Nanobody design against a BspA family leucine-rich repeat surface protein

The site on this target, a BspA family leucine-rich repeat surface protein from an uncultured Fibrobacter species, is a set of loops that mixes acidic side chains with aliphatic and aromatic ones. The chemical problem is to cover nonpolar surface without stranding the neighboring carboxylates, which are costly to take out of water.

The target sequence, possibly one domain of the protein, is: MNFIDVSKITDMSDLFSDEDLSQFAGDISQWDVSRVADMSRMFENSQFNGDISKWNVSKVTNMWGMFSGSQFTGDLNKWKVSDGTDMEDAFMDSALEKMGKIPKWYKPKEDFFGGEYVPDYTKNMLI

The starting nanobody is: QVQLQESGGGLVQPGGSLRLSCAASGTGVKLDAMGWYRQAPGKERELVASIFKKDVKPYAESVEGRFTISRDNVKNTLYLQMNSLKPEDTAMYYCRDLNTDSWGQGTQVTVSS

A model of the two together, with the target as the first chain:
């Protein structure tokens, strides 16, 4: 799949949501996603677990629900995510949330008093 | 198992048009991630068009602007509209289900020089 030219795509919302990718060759690691603005629900409820750690997501403004309910377990800590990016529910019910491995950049801005969102890893770690 | 059958190939003059069809059948048929590939004599099979959920449709540079991929989920059929055909487009054309890695048997497209 790396030979598919996606470099002009700006909207990848919902692209792989609810997909069983076990037969998909899974290698989208070399996709040029640098123009993508919307990745909302892109891997929602997906079994995708390929390597996307090197993607340039710096122009993404919408990550709403991106990995919600997903089986993804990769390391996204090297992603450079803009402070204004909507990331609400990005890891809700995800494998990363259940493992206590949500990326350190994950800071959805939903606190009523202007404080930082702090994920409650402890409620999900006792299972 | 997904079964795929291509049709609509043929002989066409340069600048002409063809529409290819890929009928999908069998257990677990979904058209959520599909591709059209082609193979010219003596060459490797190459992806020319793909379609994903939400109608994301990446094309190879060589066919962009001339080919259009589409699907009909009621008929379980994938299409490739091929306009402004060139002799370089002469190949056997295959559809593929990218989720199941299932292939059709192909349909020949010949663009006369």
């Amino acid at each position: 799949m790396n030979f598919i030219d996606v470099s002009k795509i700006t909207d990848m919302s919902d692209l792989f949501s609810d997909e069983d990718l076990s037969q998909f060759a899974g290698d989208i690691s070399q996709w040029d996603v640098s123009r993508v603005a919307d990745m909302s629900r892109m891997f929602e409820n997906s079994q995708f677990n390929g390597d996307i750690s090197k993607w340039n997501v710096s122009k993404v403004t919408n990550m709403w629900g991106m990995f919600s309910g997903s089986q993804f377990t990769g390391d996204l800590n090297k992603w450079k995510v803009s402070d204004g990016t909507d990331m609400e529910d990005a890891f809700m019910d995800s494998a990363l949330e259940k493992m206590g491995k949500i990326p350190k950049w994950y800071k959805p801005k939903e606190d009523f008093f202007g404080g930082e969102y702090v994920p409650d890893y402890t409620k999900n770690m006792l299972i | 198992q997904v079964q795929l059958q291509e049709s609509g190939g043929g002989l066409v003059q340069p600048g002409g048009s063809l529409r290819l069809s890929c009928a999908a059948s069998g257990t677990g048929v979904k058209l959520d991630a599909m591709g059209w590939y082609r193979q010219a004599p003596g060459k490797e099979r190459e992806l020319v068009a793909s379609i994903f959920k939400k109608d994301v449709k990446p094309y190879a540079e060589s066919v962009e602007g001339r080919f259009t991929i589409s699907r009909d989920n009621v008929k379980n059929t994938l299409y490739l509209q091929m306009n402004s055909l060139k002799p370089e487009d002469t190949a056997m054309y295959y559809c593929r289900d990218l989720n199941t890695d299932s292939w059709g048997q192909g349909t020949q497209v010949t663009v006369s020089s």

Numbering runs sequentially along each chain and follows no antibody scheme. All structures and outcomes here come from computation, with no experimental measurement. Each mutant is compared with the parent, the best design up to that point.

The first mutant carries Asp32→Tyr in the binder's CDR1. The starting design has no reliable pose, so the aspartate has no known partners. Predicted binding is essentially unchanged, and the parent stays. Trading this charge for an aromatic ring leaves the binding mode unresolved.

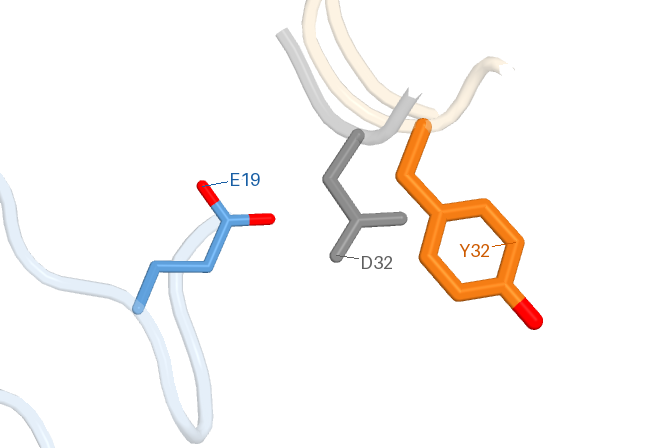
Asp32→Tyr near target Glu19, with the old side chain in gray, the new one in orange and target residues in blue. These views use one predicted model apiece and draw its polar contacts as dashes; the text goes by what most predictions agree on, which may be fewer bonds.

Asn99→Asp adds a negative charge to CDR3, again where no contacts can be assigned. The mutant scores below the parent and is dropped. It too lacks a dependable pose, so repulsion from the acidic target is only a possible explanation.

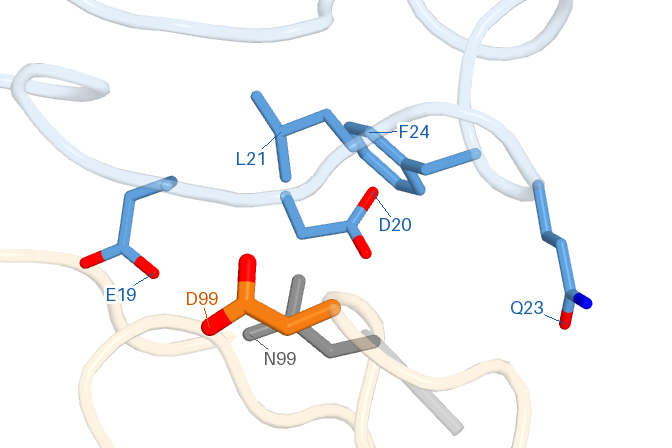
Asn99→Asp with target Glu19, Asp20, Leu21, Gln23 and Phe24.

Ser50→Met replaces a small polar CDR2 residue whose partners are likewise unknown. Predicted binding is greatly improved, and this mutant becomes the parent. A defined pose emerges, with the methionine against target Ile4 and Phe24. Its long, flexible, nonpolar side chain probably anchors the nanobody on a hydrophobic patch that serine cannot fill.

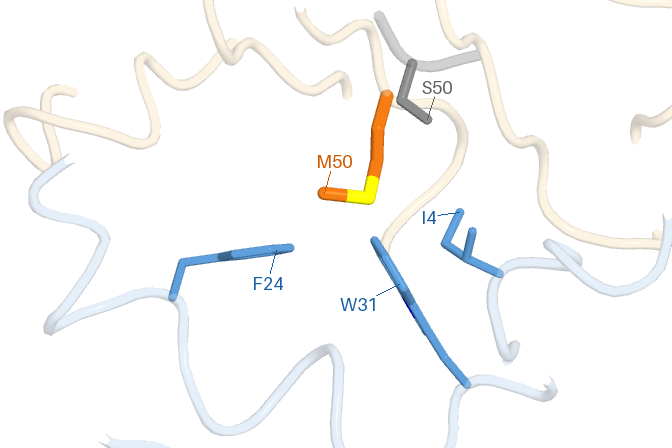
Ser50→Met with target Ile4, Phe24 and Trp31.

Pro58→Leu alters a CDR2 residue that rests on target Ile4 and Val6. The mutant is predicted to bind much more weakly and is discarded. The model can no longer place the nanobody with confidence. Leucine is also nonpolar, so the missing ingredient may be proline's compact shape or its restraint on the backbone.

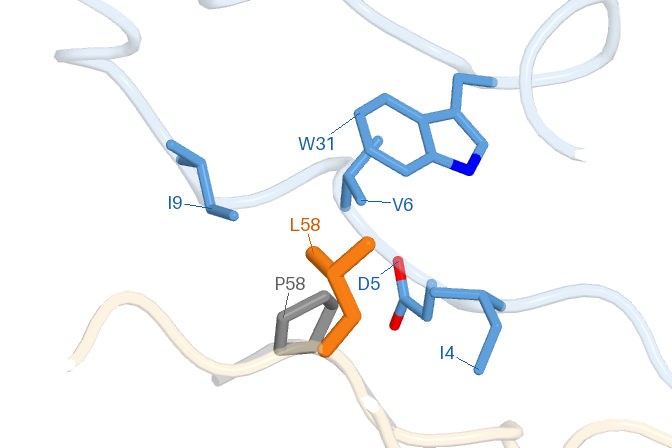
Pro58→Leu laid onto the parent's pose, with target Ile4, Asp5, Val6, Ile9 and Trp31.

The next mutant combines Tyr59→Glu in CDR2 with Arg96→Tyr and Leu98→Tyr in CDR3. In the parent, Tyr59 makes a backbone-to-backbone hydrogen bond with target Asp5. Arg96 hydrogen-bonds to the backbone of target Gln23 and forms a salt bridge with Asp27, while Leu98 lies against target Phe24. The combination scores far below the parent, which is retained. No clear pose survives. A new acid near target Asp5, the removal of the arginine and crowding by the rings could each contribute.

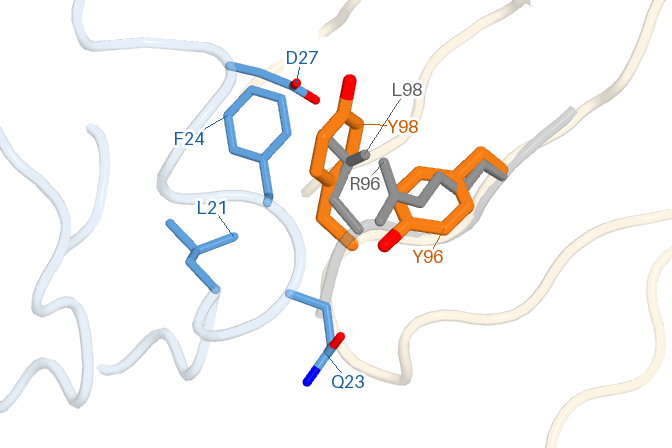
Leu98→Tyr and Arg96→Tyr laid onto the parent's pose, with target Leu21, Gln23, Phe24 and Asp27.

Phe52→Val, Arg96→Phe and Asn99→Asp are made together. The binder's Phe52, in CDR2, contacts target Leu15, Phe16, Phe24 and Trp31, and Arg96 holds target Gln23 and Asp27. Asn99 lies against target Glu19 and hydrogen-bonds to it and to the Asp20 backbone. Predicted binding is reduced, so none of these is kept. The nanobody docks differently, with Val52 reaching only target Leu15, Phe96 on Met1 and Ile4, and Asp99 on Gln23. Lost packing and lost polar bonds are both plausible causes.

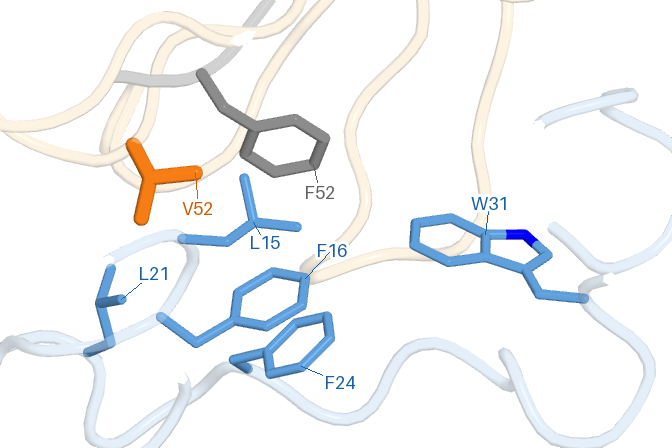
Phe52→Val with target Leu15, Phe16, Leu21, Phe24 and Trp31.

Another mutant brings together Asp32→Asn, Lys57→Thr and Asp101→Asn. The binder's Asp32 sits close to the like charge of target Glu19, Lys57 in CDR2 has no stable partner, and Asp101 in CDR3 touches target Gln23. This design is predicted to bind more tightly, and all three replacements carry forward. Asn32 now packs against and hydrogen-bonds to target Glu19, and Asn101 does the same with Gln23, while Thr57 remains unengaged. Binder Lys53 gains contact with target Glu19, and Lys54 loses a bond to the target's Ser13 backbone. Turning acids into amides probably eases repulsion and supplies hydrogen-bond donors, though no single replacement can be credited.

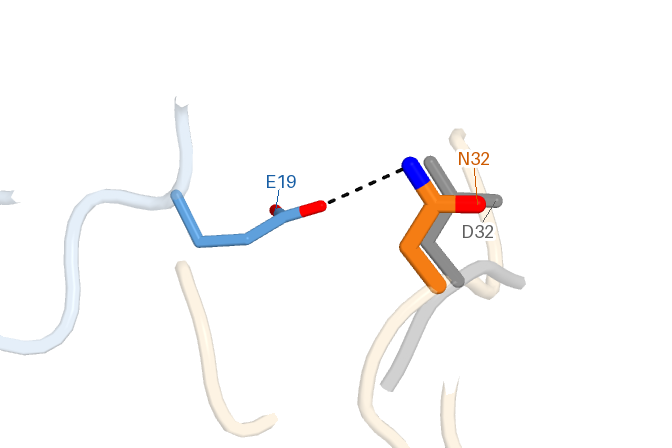
Asp32→Asn with target Glu19.

Arg96→Lys keeps the positive charge of a residue that forms a salt bridge with target Asp27. Predicted binding is reduced, and arginine stays. The lysine finds no lasting partner. Binder Asn32 also loses its hydrogen bond to target Glu19, Lys53 its packing there, and Met50 its contact with target Phe24. Charge alone seems insufficient, perhaps because arginine reaches farther and offers more donors.

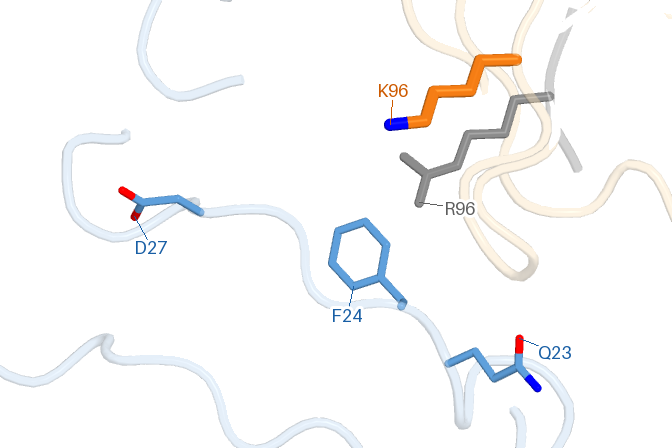
Arg96→Lys with target Gln23, Phe24 and Asp27.

Phe52→Leu changes the residue that now touches target Leu15, Phe16 and Trp31. The mutant scores above the parent and takes its place. Leucine keeps the first two contacts, while binder Met50 picks up target Trp31 and framework Leu47 reaches target Phe24. Binder Lys53 no longer packs against target Glu19. The smaller side chain may let its neighbors settle more closely onto the hydrophobic patch.

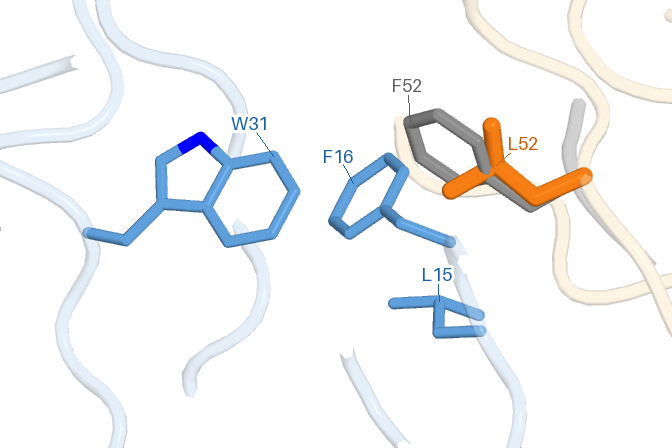
Phe52→Leu with target Leu15, Phe16 and Trp31.

Pro58→Ile puts a beta-branched side chain where proline meets target Ile4 and Val6. Predicted binding is sharply reduced, and the proline is retained. Yet isoleucine keeps both contacts and adds target Ile9 and Trp31. Binder Tyr37 also gains a hydrogen bond to target Asp27 and Glu61 engages target Phe3, although Leu47 leaves target Phe24. These contacts do not explain so large a drop. As with leucine, the loop may miss proline's shape or rigidity.

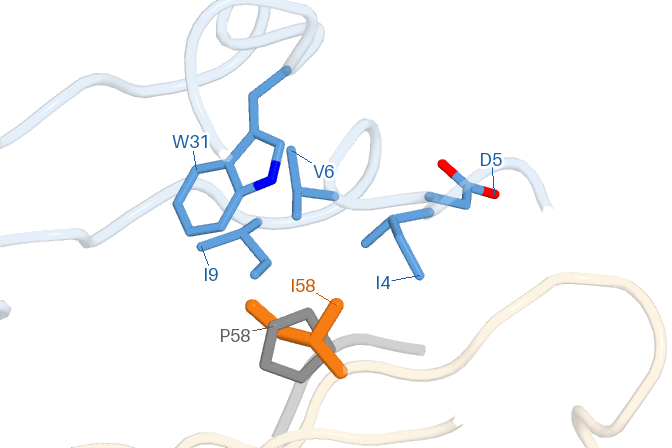
Pro58→Ile with target Ile4, Asp5, Val6, Ile9 and Trp31.

Lys53→Met removes the amine from a CDR2 residue that lies along target Asp14 and hydrogen-bonds to both the side chain and backbone of Ser17. The mutant scores far below the parent and is set aside. Its pose is uncertain. Methionine is roughly as long as lysine but lacks its donors and charge, which suggests that this acidic stretch needs those features.

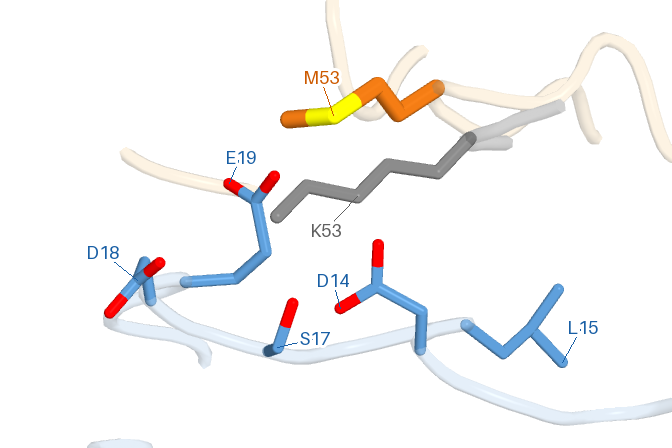
Lys53→Met laid onto the parent's pose, with target Asp14, Leu15, Ser17, Asp18 and Glu19.

Lys54→Pro, Arg96→Asn and Asn99→Gly come as a group. In this parent, Lys54 forms a salt bridge with target Asp11 and a hydrogen bond with Ser13. Arg96 bonds to the backbone of target Gln23, and Asn99 to target Glu19 and the Asp20 backbone. The mutant is predicted to bind far more weakly, leaving the parent in place. Pro54 and Asn96 have no steady partners, and Gly99 only grazes target Asp20 and Leu21. The pose shifts: binder Met50 and Leu98 meet target Met1, while Glu46 and Leu47 let go of target Asn2 and Phe24, respectively. Removing several polar anchors at once probably lets the nanobody slide.

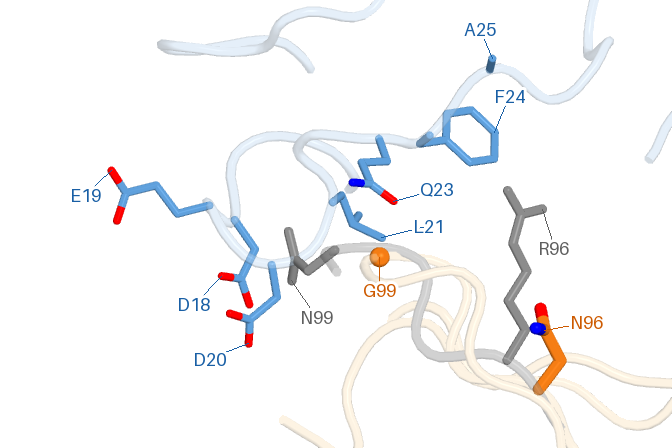
Asn99→Gly and Arg96→Asn with target Asp18, Glu19, Asp20, Leu21, Gln23, Phe24 and Ala25.

Lys54→Thr changes only the lysine that pairs with target Asp11 and Ser13. It scores below the parent and is not adopted. Threonine rests on target Asp14 and Leu15 instead. Binder Lys53 gains a salt bridge to target Asp14 and Asn32 packs against target Glu19, but these apparently do not make up for the lost charge pair and hydrogen bond.

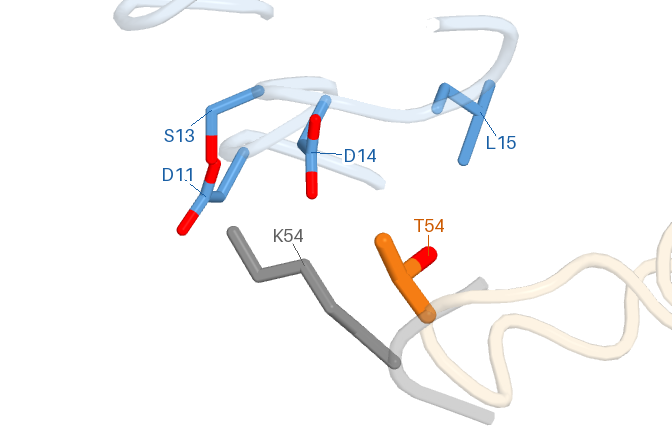
Lys54→Thr with target Asp11, Ser13, Asp14 and Leu15.

Leu98→Val shortens the CDR3 side chain that covers target Phe24. The mutant is predicted to bind more weakly, so leucine remains. Valine still touches that ring, and binder Tyr37 and Arg96 both gain polar contacts with target Asp27, but Met50 loses target Trp31. The shorter residue may loosen the hydrophobic cluster by more than the polar contacts repay.

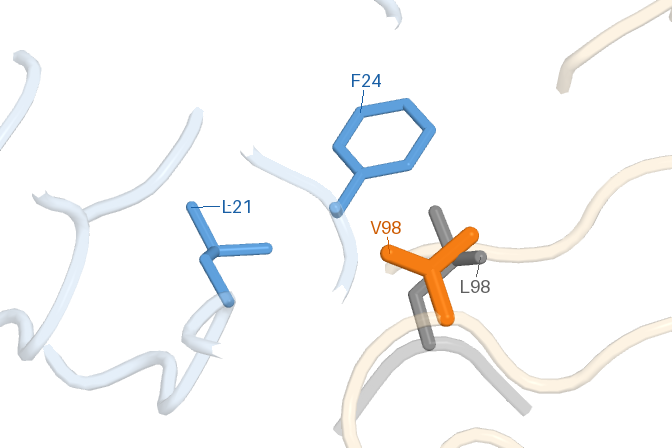
Leu98→Val with target Leu21 and Phe24.

Asn32→Gln, Leu52→Tyr and Pro58→Ser are tested in one mutant. In the current parent, Asn32 only brushes target Glu19, Leu52 contacts target Leu15 and Phe16, and Pro58 sits on target Ile4 and Val6. Predicted binding is greatly reduced, and the parent stands. Gln32 stays marginal, and Ser58 scarcely reaches target Ile4, Asp5 and Val6. Tyr52 keeps leucine's partners and adds target Trp31, which Met50 loses. Binder Asn99 drops its bond to the target's Asp20 backbone, although Lys53 gains a salt bridge to target Asp14 and Glu61 moves away from target Asp5. Losing the proline is a likely contributor, given the single replacements there, but the ring at position 52 may also cost something.

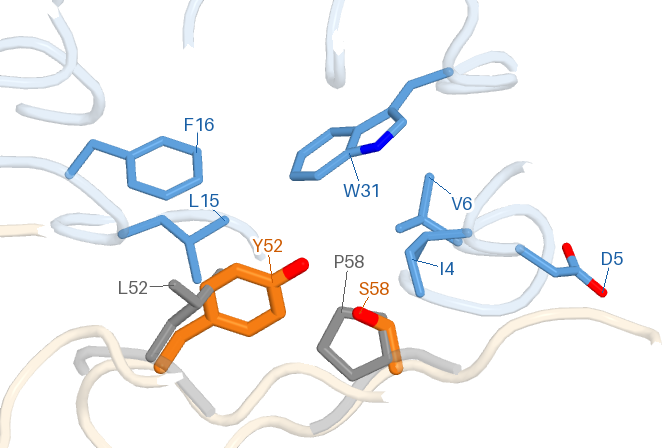
Leu52→Tyr and Pro58→Ser with target Ile4, Asp5, Val6, Leu15, Phe16 and Trp31.

Leu52→Ser, Pro58→Asp and Asn101→Lys alter, in turn, the binder's contacts with target Leu15 and Phe16, with Ile4 and Val6, and with Gln23, to which the asparagine hydrogen-bonds. This set scores well below the parent, by a large margin, and is discarded. No trustworthy pose remains. Polar groups facing nonpolar surface, including an acid near target Asp5, could account for this, and the lysine's own effect is unknown.

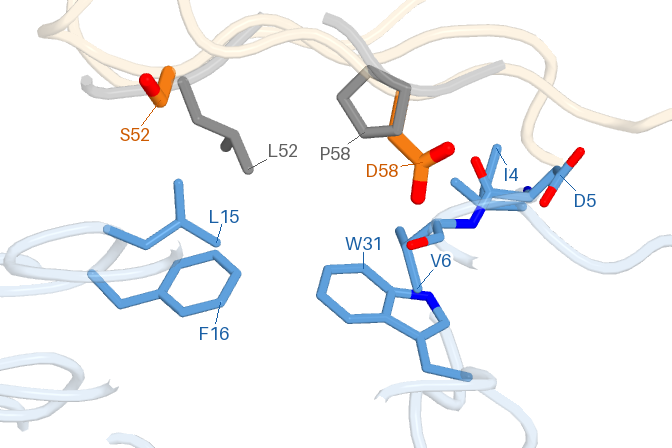
Leu52→Ser and Pro58→Asp laid onto the parent's pose, with target Ile4, Asp5, Val6, Leu15, Phe16 and Trp31.

A further mutant has Leu52→Pro, Arg96→Lys and Leu98→Asp. The two leucines cover target Leu15, Phe16 and Phe24 between them, and the arginine bonds to the target's Gln23 backbone. It is predicted to bind much more weakly and is not carried forward. The binding mode becomes undefined. Lysine at position 96 was already unfavorable alone, while proline may distort CDR2 and aspartate would put a charge against an aromatic face.

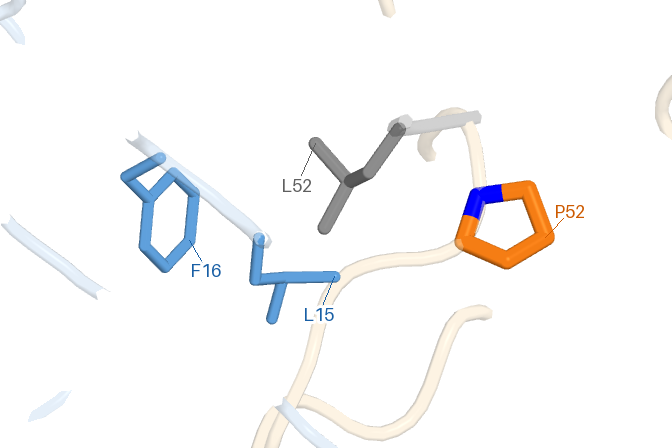
Leu52→Pro laid onto the parent's pose, with target Leu15 and Phe16.

Lys54→Arg offers a different cation in place of the lysine bound to target Asp11 and Ser13. Predicted binding is about the same, and the parent is kept. Arginine forms salt bridges with target Asp11 and Asp14 and hydrogen-bonds to the backbone of Asp11 and Ser13, while binder Lys53 regains contact with target Glu19. Taken with the threonine mutant, this suggests that a long, positive side chain is what matters, and that extra bonds add little.

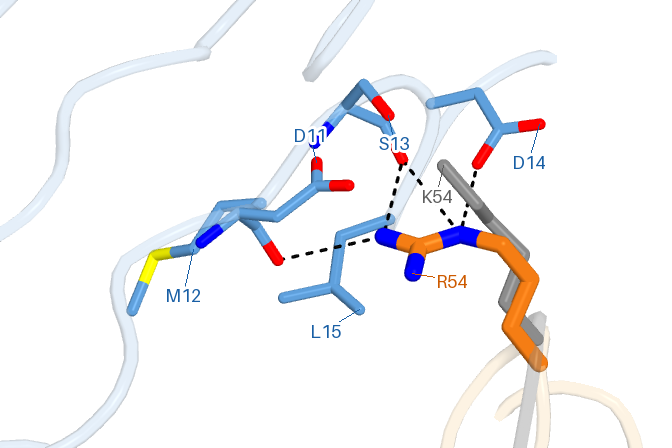
Lys54→Arg with target Asp11, Met12, Ser13, Asp14 and Leu15.

The best design overall carries Asp32→Asn, Ser50→Met, Phe52→Leu, Lys57→Thr and Asp101→Asn. It scores far above the starting nanobody and has a confidently modelled interface.

Its sequence is: QVQLQESGGGLVQPGGSLRLSCAASGTGVKLNAMGWYRQAPGKERELVAMILKKDVTPYAESVEGRFTISRDNVKNTLYLQMNSLKPEDTAMYYCRDLNTNSWGQGTQVTVSS

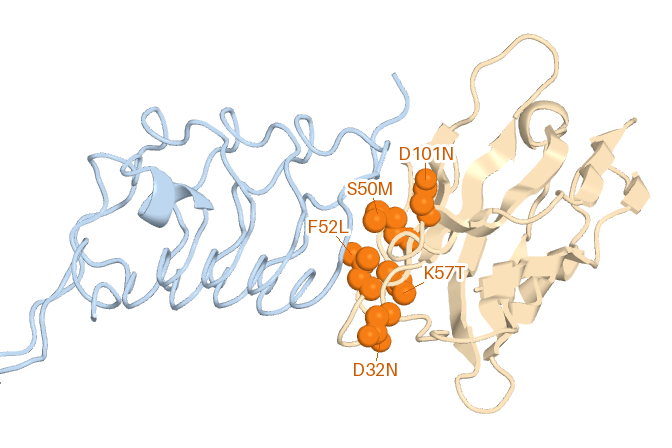
The final complex, with the target in pale blue, the binder in pale orange and the side chains that differ from the start as orange spheres.

The predictions favor a binder with a closely fitted nonpolar center. Met50 covers target Ile4, Phe24 and Trp31, supported by Leu47 and Leu98, while Leu52 and Val56 cover target Leu15. Leucine is preferred to phenylalanine at binder position 52 and to valine at 98. Position 58 favors proline against target Ile4 and Val6, next to the backbone bond between binder Tyr59 and target Asp5.

Around that center, the predictions favor cations and hydrogen-bond donors: lysine at binder position 53 for target Asp14 and Ser17, lysine or arginine at 54 for target Asp11, and arginine at 96 near target Gln23 and Asp27. Asparagine suits binder position 99 beside target Glu19, and appears to suit 32 and 101, although those two improved the design only as part of a group. The choices to avoid are acids facing the target's acidic loop, uncharged residues in place of the binder's Lys53 or Lys54, and bulkier side chains in place of its Pro58, even when they make more contacts.